Researcher: The target is human LSm3, the U6 snRNA-associated Sm-like protein, a member of the ring that binds the U6 RNA. The binder is a 92-residue helical minibinder. How does the starting design sit?
Target sequence: MSTAASPAAPAATTNPPVQSSVEEPLDLVRLSLDENIYVKLRGDRELRGKLHAFDQHLNMVLGDVEENVTHVDLNPETQEEIVRTTSRKVDMLFVRGDGVILVSPPAKAV
Starting binder sequence: QSSDEDEARTFLFVLQGLAYILYRGHGRGDIRKARKEAQEFLENARSQGIDIMSEEEFDEMMEMLENGDFAAVIEFLQQIKDDYLYFYFPNQ

Backbone model:
Amino acid sequence: MSTAASPAAPAATTNPPVQSSVEEPLDLVRLSLDENIYVKLRGDRELRGKLHAFDQHLNMVLGDVEENVTHVDLNPETQEEIVRTTSRKVDMLFVRGDGVILVSPPAKAV
Amino acid sequence: QSSDEDEARTFLFVLQGLAYILYRGHGRGDIRKARKEAQEFLENARSQGIDIMSEEEFDEMMEMLENGDFAAVIEFLQQIKDDYLYFYFPNQ
Repeated sequence: MSTAASPAAPAATTNPPVQSSVEEPLDLVRLSLDENIYVKLRGDRELRGKLHAFDQHLNMVLGDVEENVTHVDLNPETQEEIVRTTSRKVDMLFVRGDGVILVSPPAKAV
Repeated sequence: QSSDEDEARTFLFVLQGLAYILYRGHGRGDIRKARKEAQEFLENARSQGIDIMSEEEFDEMMEMLENGDFAAVIEFLQQIKDDYLYFYFPNQ
């Protein structure tokens, strides 16, 4: 399967940026997407935020991030599972690509 | 060998992500927010195994930005990139 050039962008007529080898400090400025996405990470960790940039290994710069981490603990008296969710906000987050399970693309008009 | 190349690419990506954050902060004139965003970004990168600068280097860089000298910031980041590449690929 050859590489398809057009997973849809919000304005249906533009090719999505292809994150290539990045050589200069400011290269990501030219490739910013500014789209909200959902990212599922290993360990019951989920992110919702604005995708500023990414590369072919799914390293990402996310902004305005809400991180949700789900913990499962046991009540020592009843042995029941206790599910708790930790939520936090991060203004700018580096996401290491090798921990990414799933990325949901932004919603778009076709 | 391929592991070293992947680590180098990730290092450079974090450096470029930082430059992007500071560029936005410089353009918007919101240096305090840029410092917060840059600090959070680098701390999160460090927790994921990528440490591109010391706290002293970070403070030095942010002083350049606070003085309005974005060109100095970019030169600072270029030096970090060049030092990293020289250390791992010294023949070039």

Modeller: Helices 1 and 2 do most of the work. On helix 1, the binder's Phe13 is buried among the target's Phe54, Asp55, Asn59, Met60, Val61 and Phe94, while Glu7 forms a salt bridge with Arg96. On helix 2, Phe41 lies against the target's Val61, Met92, Leu93 and Phe94, and Lys36 pairs with Asp91. Helix 4 reaches the target's stretch from Glu23 to Leu26. Every structure and every effect discussed here is computed, resting on a structure prediction model's interface score, not on a measurement.

Researcher: Take Thr10→Tyr with Tyr20→Ser, both on helix 1. What is at stake?

Modeller: Thr10 rests on the target's Phe94. Tyr20 touches Val29 and His52 and hydrogen-bonds to His52. Computed binding goes down sharply, so the incumbent stays. The model finds no trustworthy placement for either new side chain. Perhaps Ser20 is too small to replace the tyrosine ring, but the pair is not separated.

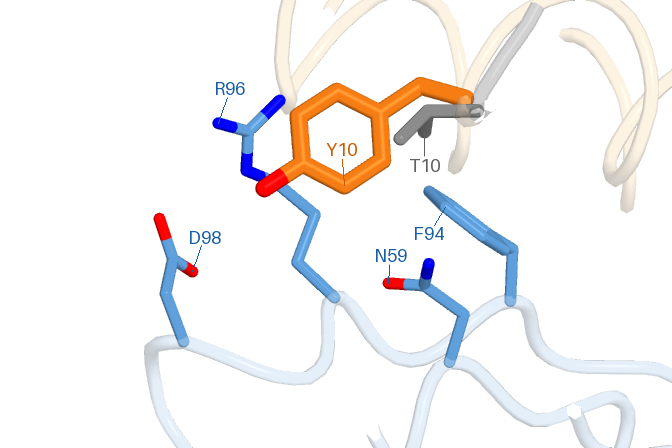
Thr10→Tyr, with the old side chain in gray, the new one in orange and the target's Asn59, Phe94, Arg96 and Asp98 in blue. Dashes in these pictures mark polar contacts in a single prediction; only those that persist from model to model count as bonds in the text.

Researcher: And Arg9→Pro with Gln48→His?

Modeller: Arg9 packs against the target's His57 and hydrogen-bonds to it. Gln48, on helix 2, touches Phe94 and Arg96; its side chain bonds to the backbone of both, and its own backbone bonds to Arg96. This candidate comes out behind in the prediction, and the starting design remains the incumbent. The new contacts can't be read with confidence. Proline fits poorly inside a helix, which may be part of the trouble.

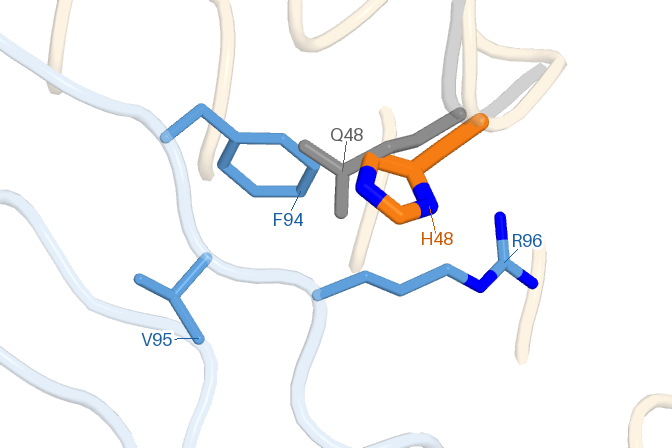
Gln48→His beside the target's Phe94, Val95 and Arg96.

Researcher: What if position 9 becomes acidic instead, Arg9→Glu, along with Pro90→Ala?

Modeller: Arg9 has the His57 contacts just described, and Pro90 has no steady contact with the target. The pair is computed to be favorable and becomes the incumbent. Glu9 hydrogen-bonds to the target's Gln56 as well as His57. Elsewhere, Thr10 now bonds to Asn59, Phe13 also reaches Ala53, and Tyr20 gains Met92, while Phe41 loses Met92. The extra polar partner for Glu9 is a likely contributor, though Pro90→Ala is never tested alone.

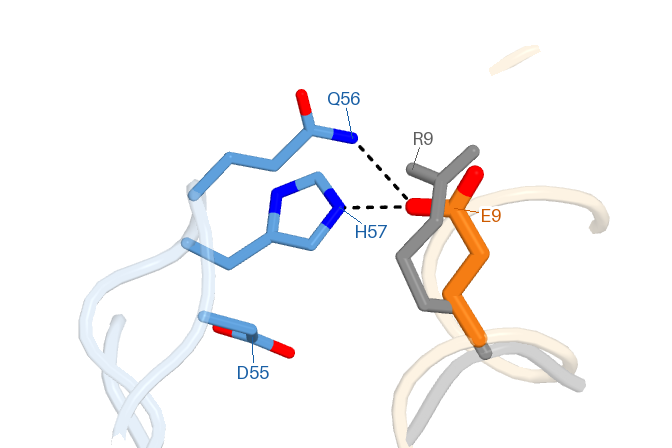
Arg9→Glu near the target's Asp55, Gln56 and His57.

Researcher: Next, four substitutions: Asp6→Asn, Phe13→Leu, Lys36→Arg and Phe41→Met.

Modeller: Asp6 sits against the target's His57, Phe13 fills its pocket, Lys36 pairs with Asp91, and Phe41 covers Val61, Leu93 and Phe94. The predicted effect is strongly negative, and the Glu9 design holds. No dependable pose emerges for the new residues. Two aromatic rings vanish from the greasy center at once, a plausible cause, but four changes share the blame.

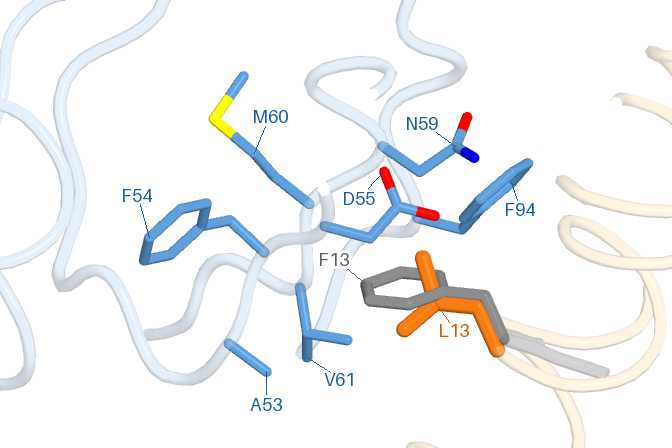
Phe13→Leu, laid onto the earlier design's pose, among the target's Ala53, Phe54, Asp55, Asn59, Met60, Val61 and Phe94.

Researcher: Then Thr10→Ser, Arg24→Pro and Gln48→Phe?

Modeller: Thr10 hydrogen-bonds to the target's Asn59, Arg24 only grazes His52 and Met92, and Gln48 keeps its bonds around Phe94 and Arg96. The candidate falls far behind the incumbent in the prediction, which therefore doesn't change. Its contacts are too uncertain to interpret. Another proline within helix 1 is one suspect.

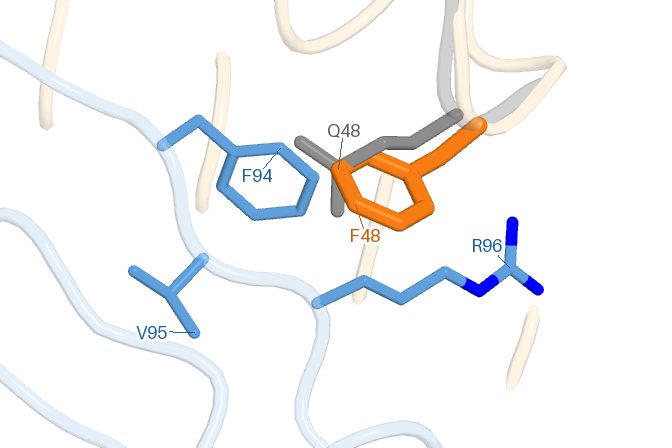
Gln48→Phe, laid onto the earlier design's pose, with the target's Phe94, Val95 and Arg96.

Researcher: Does a shorter amide do better? Consider Gln48→Asn with Glu37→Tyr.

Modeller: Gln48 has the same bonds as before. Glu37 lies against the target's Met92, with its negative charge close to that of Asp91. Together the substitutions are computed to be very unfavorable; the incumbent is kept. Neither new side chain is placed confidently, so the contacts don't say which one hurts.

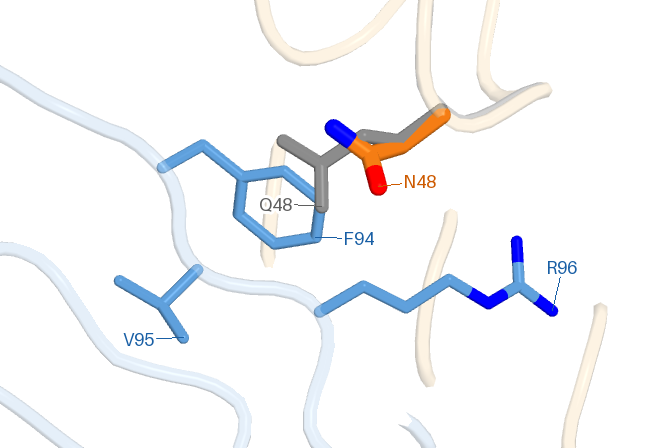
Gln48→Asn facing the target's Phe94, Val95 and Arg96.

Researcher: Now two acidic residues are neutralized: Glu7→Leu and Glu40→Gln.

Modeller: Glu7 holds the salt bridge with the target's Arg96. Glu40 bonds to the backbone of Asp91 despite the like charge nearby. Computed binding goes down, plainly though not drastically, and the incumbent survives. Leu7 has almost no contact with Arg96. Gln40 keeps its bond to Asp91's backbone and packs on Val90 and Asp91. The lost salt bridge is the likelier cost, since leucine carries no charge.

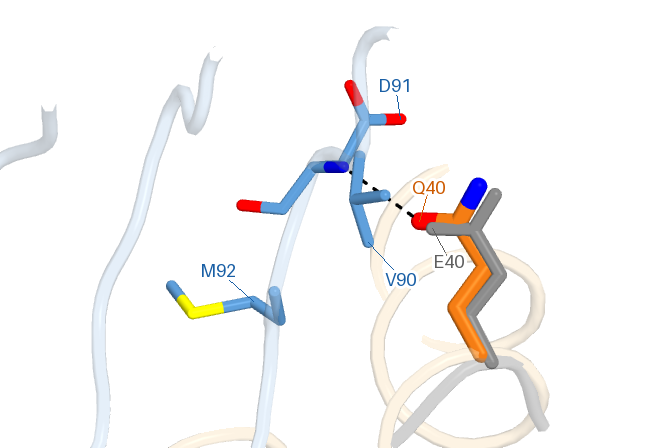
Glu40→Gln alongside the target's Val90, Asp91 and Met92.

Researcher: Suppose Glu40→Gln returns, with Glu7 left alone, beside Asp6→Lys and Tyr20→Trp.

Modeller: Asp6 touches the target's His57. Tyr20 packs on His52 and Met92 and hydrogen-bonds to His52. This trio comes out ahead in the prediction, and all three substitutions carry forward. Lys6 keeps His57 and adds a salt bridge with Asp98. Trp20 gives up the hydrogen bond but keeps both packing contacts, and Gln40 bonds to the backbone of Asp91 and Met92. Better-matched charge may explain the gain: Lys6 faces an acid, and Gln40 no longer brings a negative charge near Asp91.

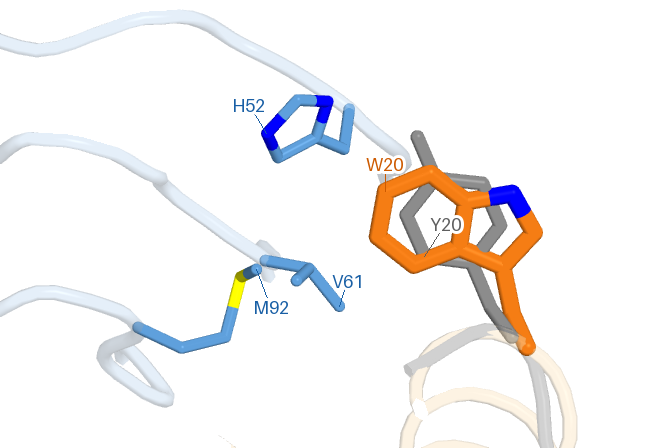
Tyr20→Trp against the target's His52, Val61 and Met92.

Researcher: What about Thr10→Leu, Phe13→Lys, Arg24→Met and Gln48→Thr?

Modeller: Thr10 bonds to and packs on the target's Asn59, Phe13 sits in its pocket, Arg24 makes only marginal contact, and Gln48 holds Phe94 and Arg96. The predicted effect is negative, and large. The incumbent is unchanged, and the new side chains have no reliable placement. A charged lysine is a poor match for Phe13's mostly nonpolar surroundings, which probably matters here.

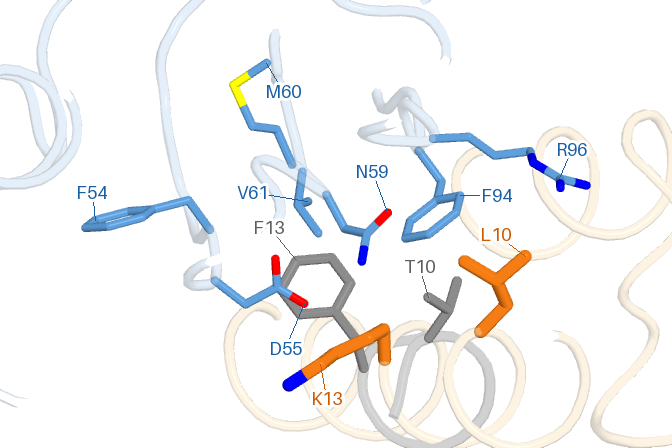
Phe13→Lys and Thr10→Leu near the target's Phe54, Asp55, Asn59, Met60, Val61, Phe94 and Arg96.

Researcher: And Val14→Leu, Asn44→Gln and Gly49→Ser?

Modeller: Val14 packs on the target's Phe94 and Asn44 on Leu93, while Gly49 is at the fringe near Arg96. Computed binding drops a long way, leaving the incumbent in place. These look like mild substitutions, and without a confident pose the contacts offer no explanation.

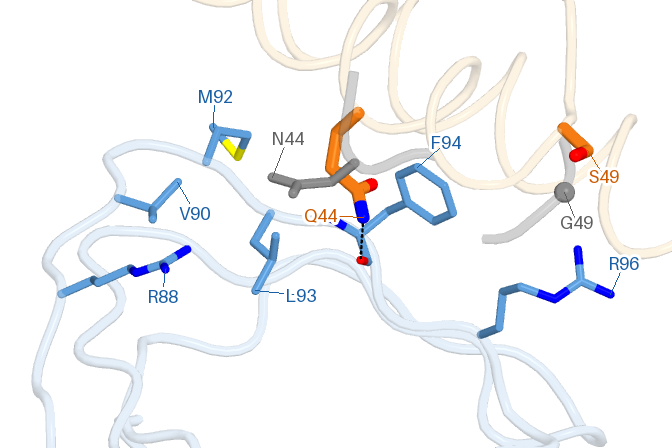
Asn44→Gln and Gly49→Ser near the target's Arg88, Val90, Met92, Leu93, Phe94 and Arg96.

Researcher: Would keeping a ring at position 13 help? The set is Phe13→Tyr, Ile21→Val and Glu37→Ile.

Modeller: Phe13 occupies the same pocket, and both Ile21 and Glu37 lie against the target's Met92. The candidate is computed to be highly unfavorable, so none of the three is adopted. Its pose is again unreliable. Tyrosine brings a polar hydroxyl to a largely nonpolar pocket, which could be costly, but the other two changes may contribute.

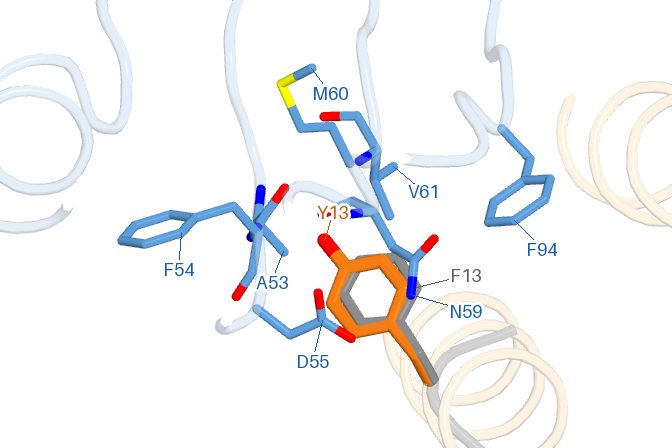
Phe13→Tyr, laid onto the earlier design's pose, with the target's Ala53, Phe54, Asp55, Asn59, Met60, Val61 and Phe94.

Researcher: Gln48→Asn comes up again, this time with Asn44→Ser.

Modeller: Asn44 packs on the target's Leu93; Gln48 has its side-chain and backbone bonds near Phe94 and Arg96. Here computed binding goes up by a wide margin, and the pair joins the incumbent. Ser44 touches Leu93 and Phe94 and hydrogen-bonds to the backbone of Phe94. Asn48 loses the side-chain bonds but retains its packing and its backbone bond to Arg96. Lys36 also packs on Asp91. The new bond from small, polar Ser44 may outweigh those lost at 48.

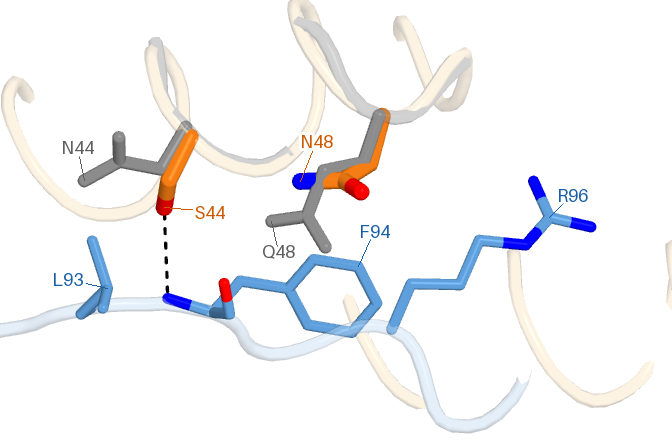
Gln48→Asn and Asn44→Ser, with the old binder laid onto the new pose, beside the target's Leu93, Phe94 and Arg96.

Researcher: From there, Val14→Trp, Ile21→Lys and Asn48→His?

Modeller: Val14 packs on the target's Phe94, Ile21 on Met92, and Asn48 on Phe94 and Arg96. In the prediction this lands far behind, and the incumbent stands. No new contact is confidently placed. Lys21 puts a charge where a greasy side chain met Met92, a reasonable but unproven culprit.

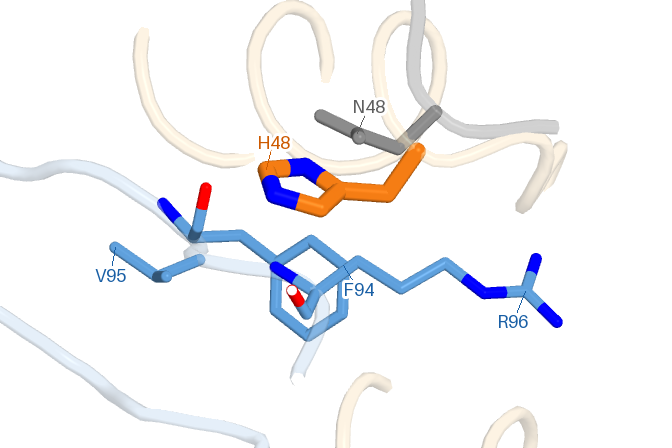
Asn48→His, laid onto the earlier design's pose, with the target's Phe94, Val95 and Arg96.

Researcher: Does arginine work at position 9 now? It comes with Ala19→Ile, Arg24→Leu and Glu37→Tyr.

Modeller: Glu9 bonds to the target's Gln56 and His57, and Glu37 packs on Met92. Ala19 and Arg24 have only fleeting contacts. The predicted effect is strongly negative; Glu9 and the rest of the incumbent remain. Arg9 keeps His57 but loses Gln56, and Tyr37 touches both Asp91 and Met92. Lys6 loses His57, Thr10 its bond to Asn59, and Lys36 its packing on Asp91. Reversing the charge at position 9 may disturb this edge, though the set doesn't isolate it.

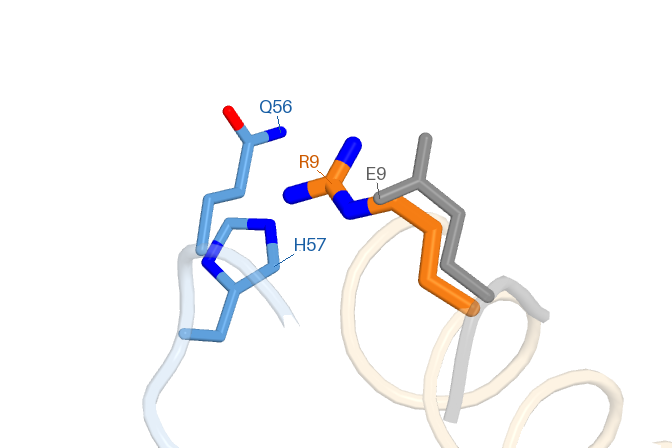
Glu9→Arg with the target's Gln56 and His57.

Researcher: Next come Lys6→Pro, Phe41→Met, Ala45→Ile and Ile50→Ser.

Modeller: Lys6 pairs with the target's Asp98 and packs on His57. Phe41 covers Val61, Met92, Leu93 and Phe94, with a backbone-to-backbone bond to Met92. Ala45 packs on Phe94, and Ile50 hardly meets Arg96. The candidate is computed to be much worse than the incumbent, which is retained. The whole pose shifts. Pro6 keeps only His57, Met41 only Val61 and Phe94, and Glu7 loses Arg96. Asp51 picks up a salt bridge with Arg96, and Ile45 still meets Phe94. Uncharged proline cannot replace Lys6's salt bridge, a likely part of the loss.

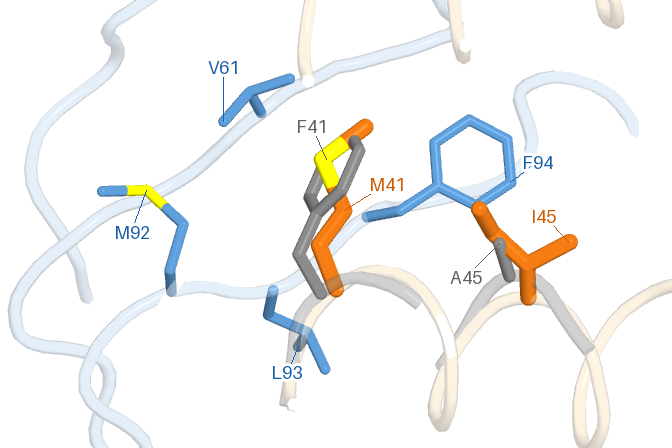
Phe41→Met and Ala45→Ile near the target's Val61, Met92, Leu93 and Phe94.

Researcher: And substitutions mostly away from the interface: Gly17→Ala, Leu22→Val, Gly25→Gln and Phe89→Glu?

Modeller: Gly17 skims the target's Pro10 and Val61; the other three have no steady contact. Computed binding goes up, and all four are carried forward. Ala17 still only skims Val61, and the others remain without steady contacts, so the interface doesn't explain the gain. Alanine generally suits a helix better than glycine, which may help.

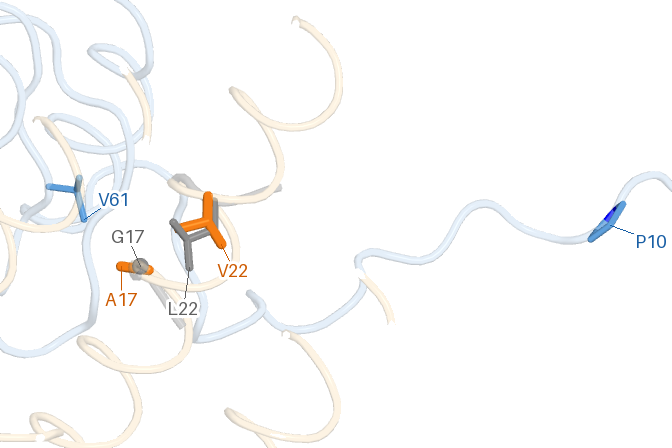
Gly17→Ala and Leu22→Val, with the target's Pro10 and Val61.

Researcher: Which design is best overall, then?

Modeller: This last incumbent, predicted to be far better than the start, with a confident interface. Whether it binds in reality is unknown.
Final binder sequence: QSSDEKEAETFLFVLQALAWIVYRQHGRGDIRKARKEAQQFLESARSNGIDIMSEEEFDEMMEMLENGDFAAVIEFLQQIKDDYLYFYEANQ

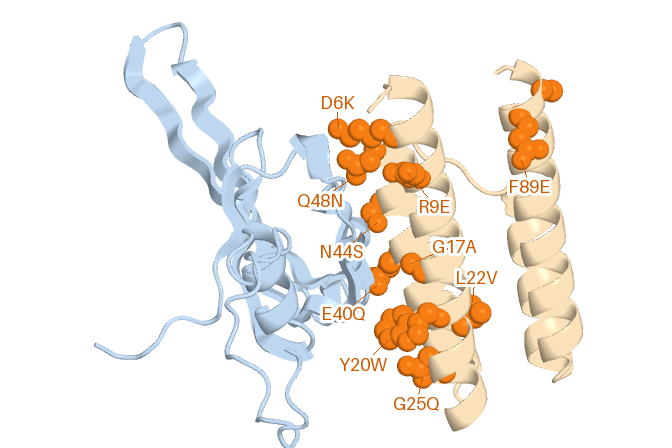
The whole final complex, with the target in pale blue, the binder in pale orange and the side chains that differ from the start as orange spheres.

Researcher: What does this target want from a binder?

Modeller: The predictions favor a nonpolar center ringed by matched charges. Phe13 is the anchor: leucine, lysine and tyrosine all appear only in losing sets. Phe41 looks similar, with methionine losing twice in company. Val14 and Ile21 suit Phe94 and Met92, and no replacement tried there succeeds, though none is tested alone.

Around that center, the predictions favor Lys6 facing Asp98, Glu7 facing Arg96, Lys36 facing Asp91, and Glu9 bonding to Gln56 and His57. Position 20 favors a broad aromatic, and position 40 accepts neutral glutamine. Thr10, which bonds to Asn59, is best left alone on present evidence.

Position 44 favors a small polar serine. Position 48 depends on context: asparagine loses beside Tyr37 but wins beside Ser44. Tyrosine at 37 appears in two losing sets, so it is suspect, not condemned. What to avoid is charge or added polarity in the Phe13 pocket, lost salt bridges at the rim and, more tentatively, proline in helix 1.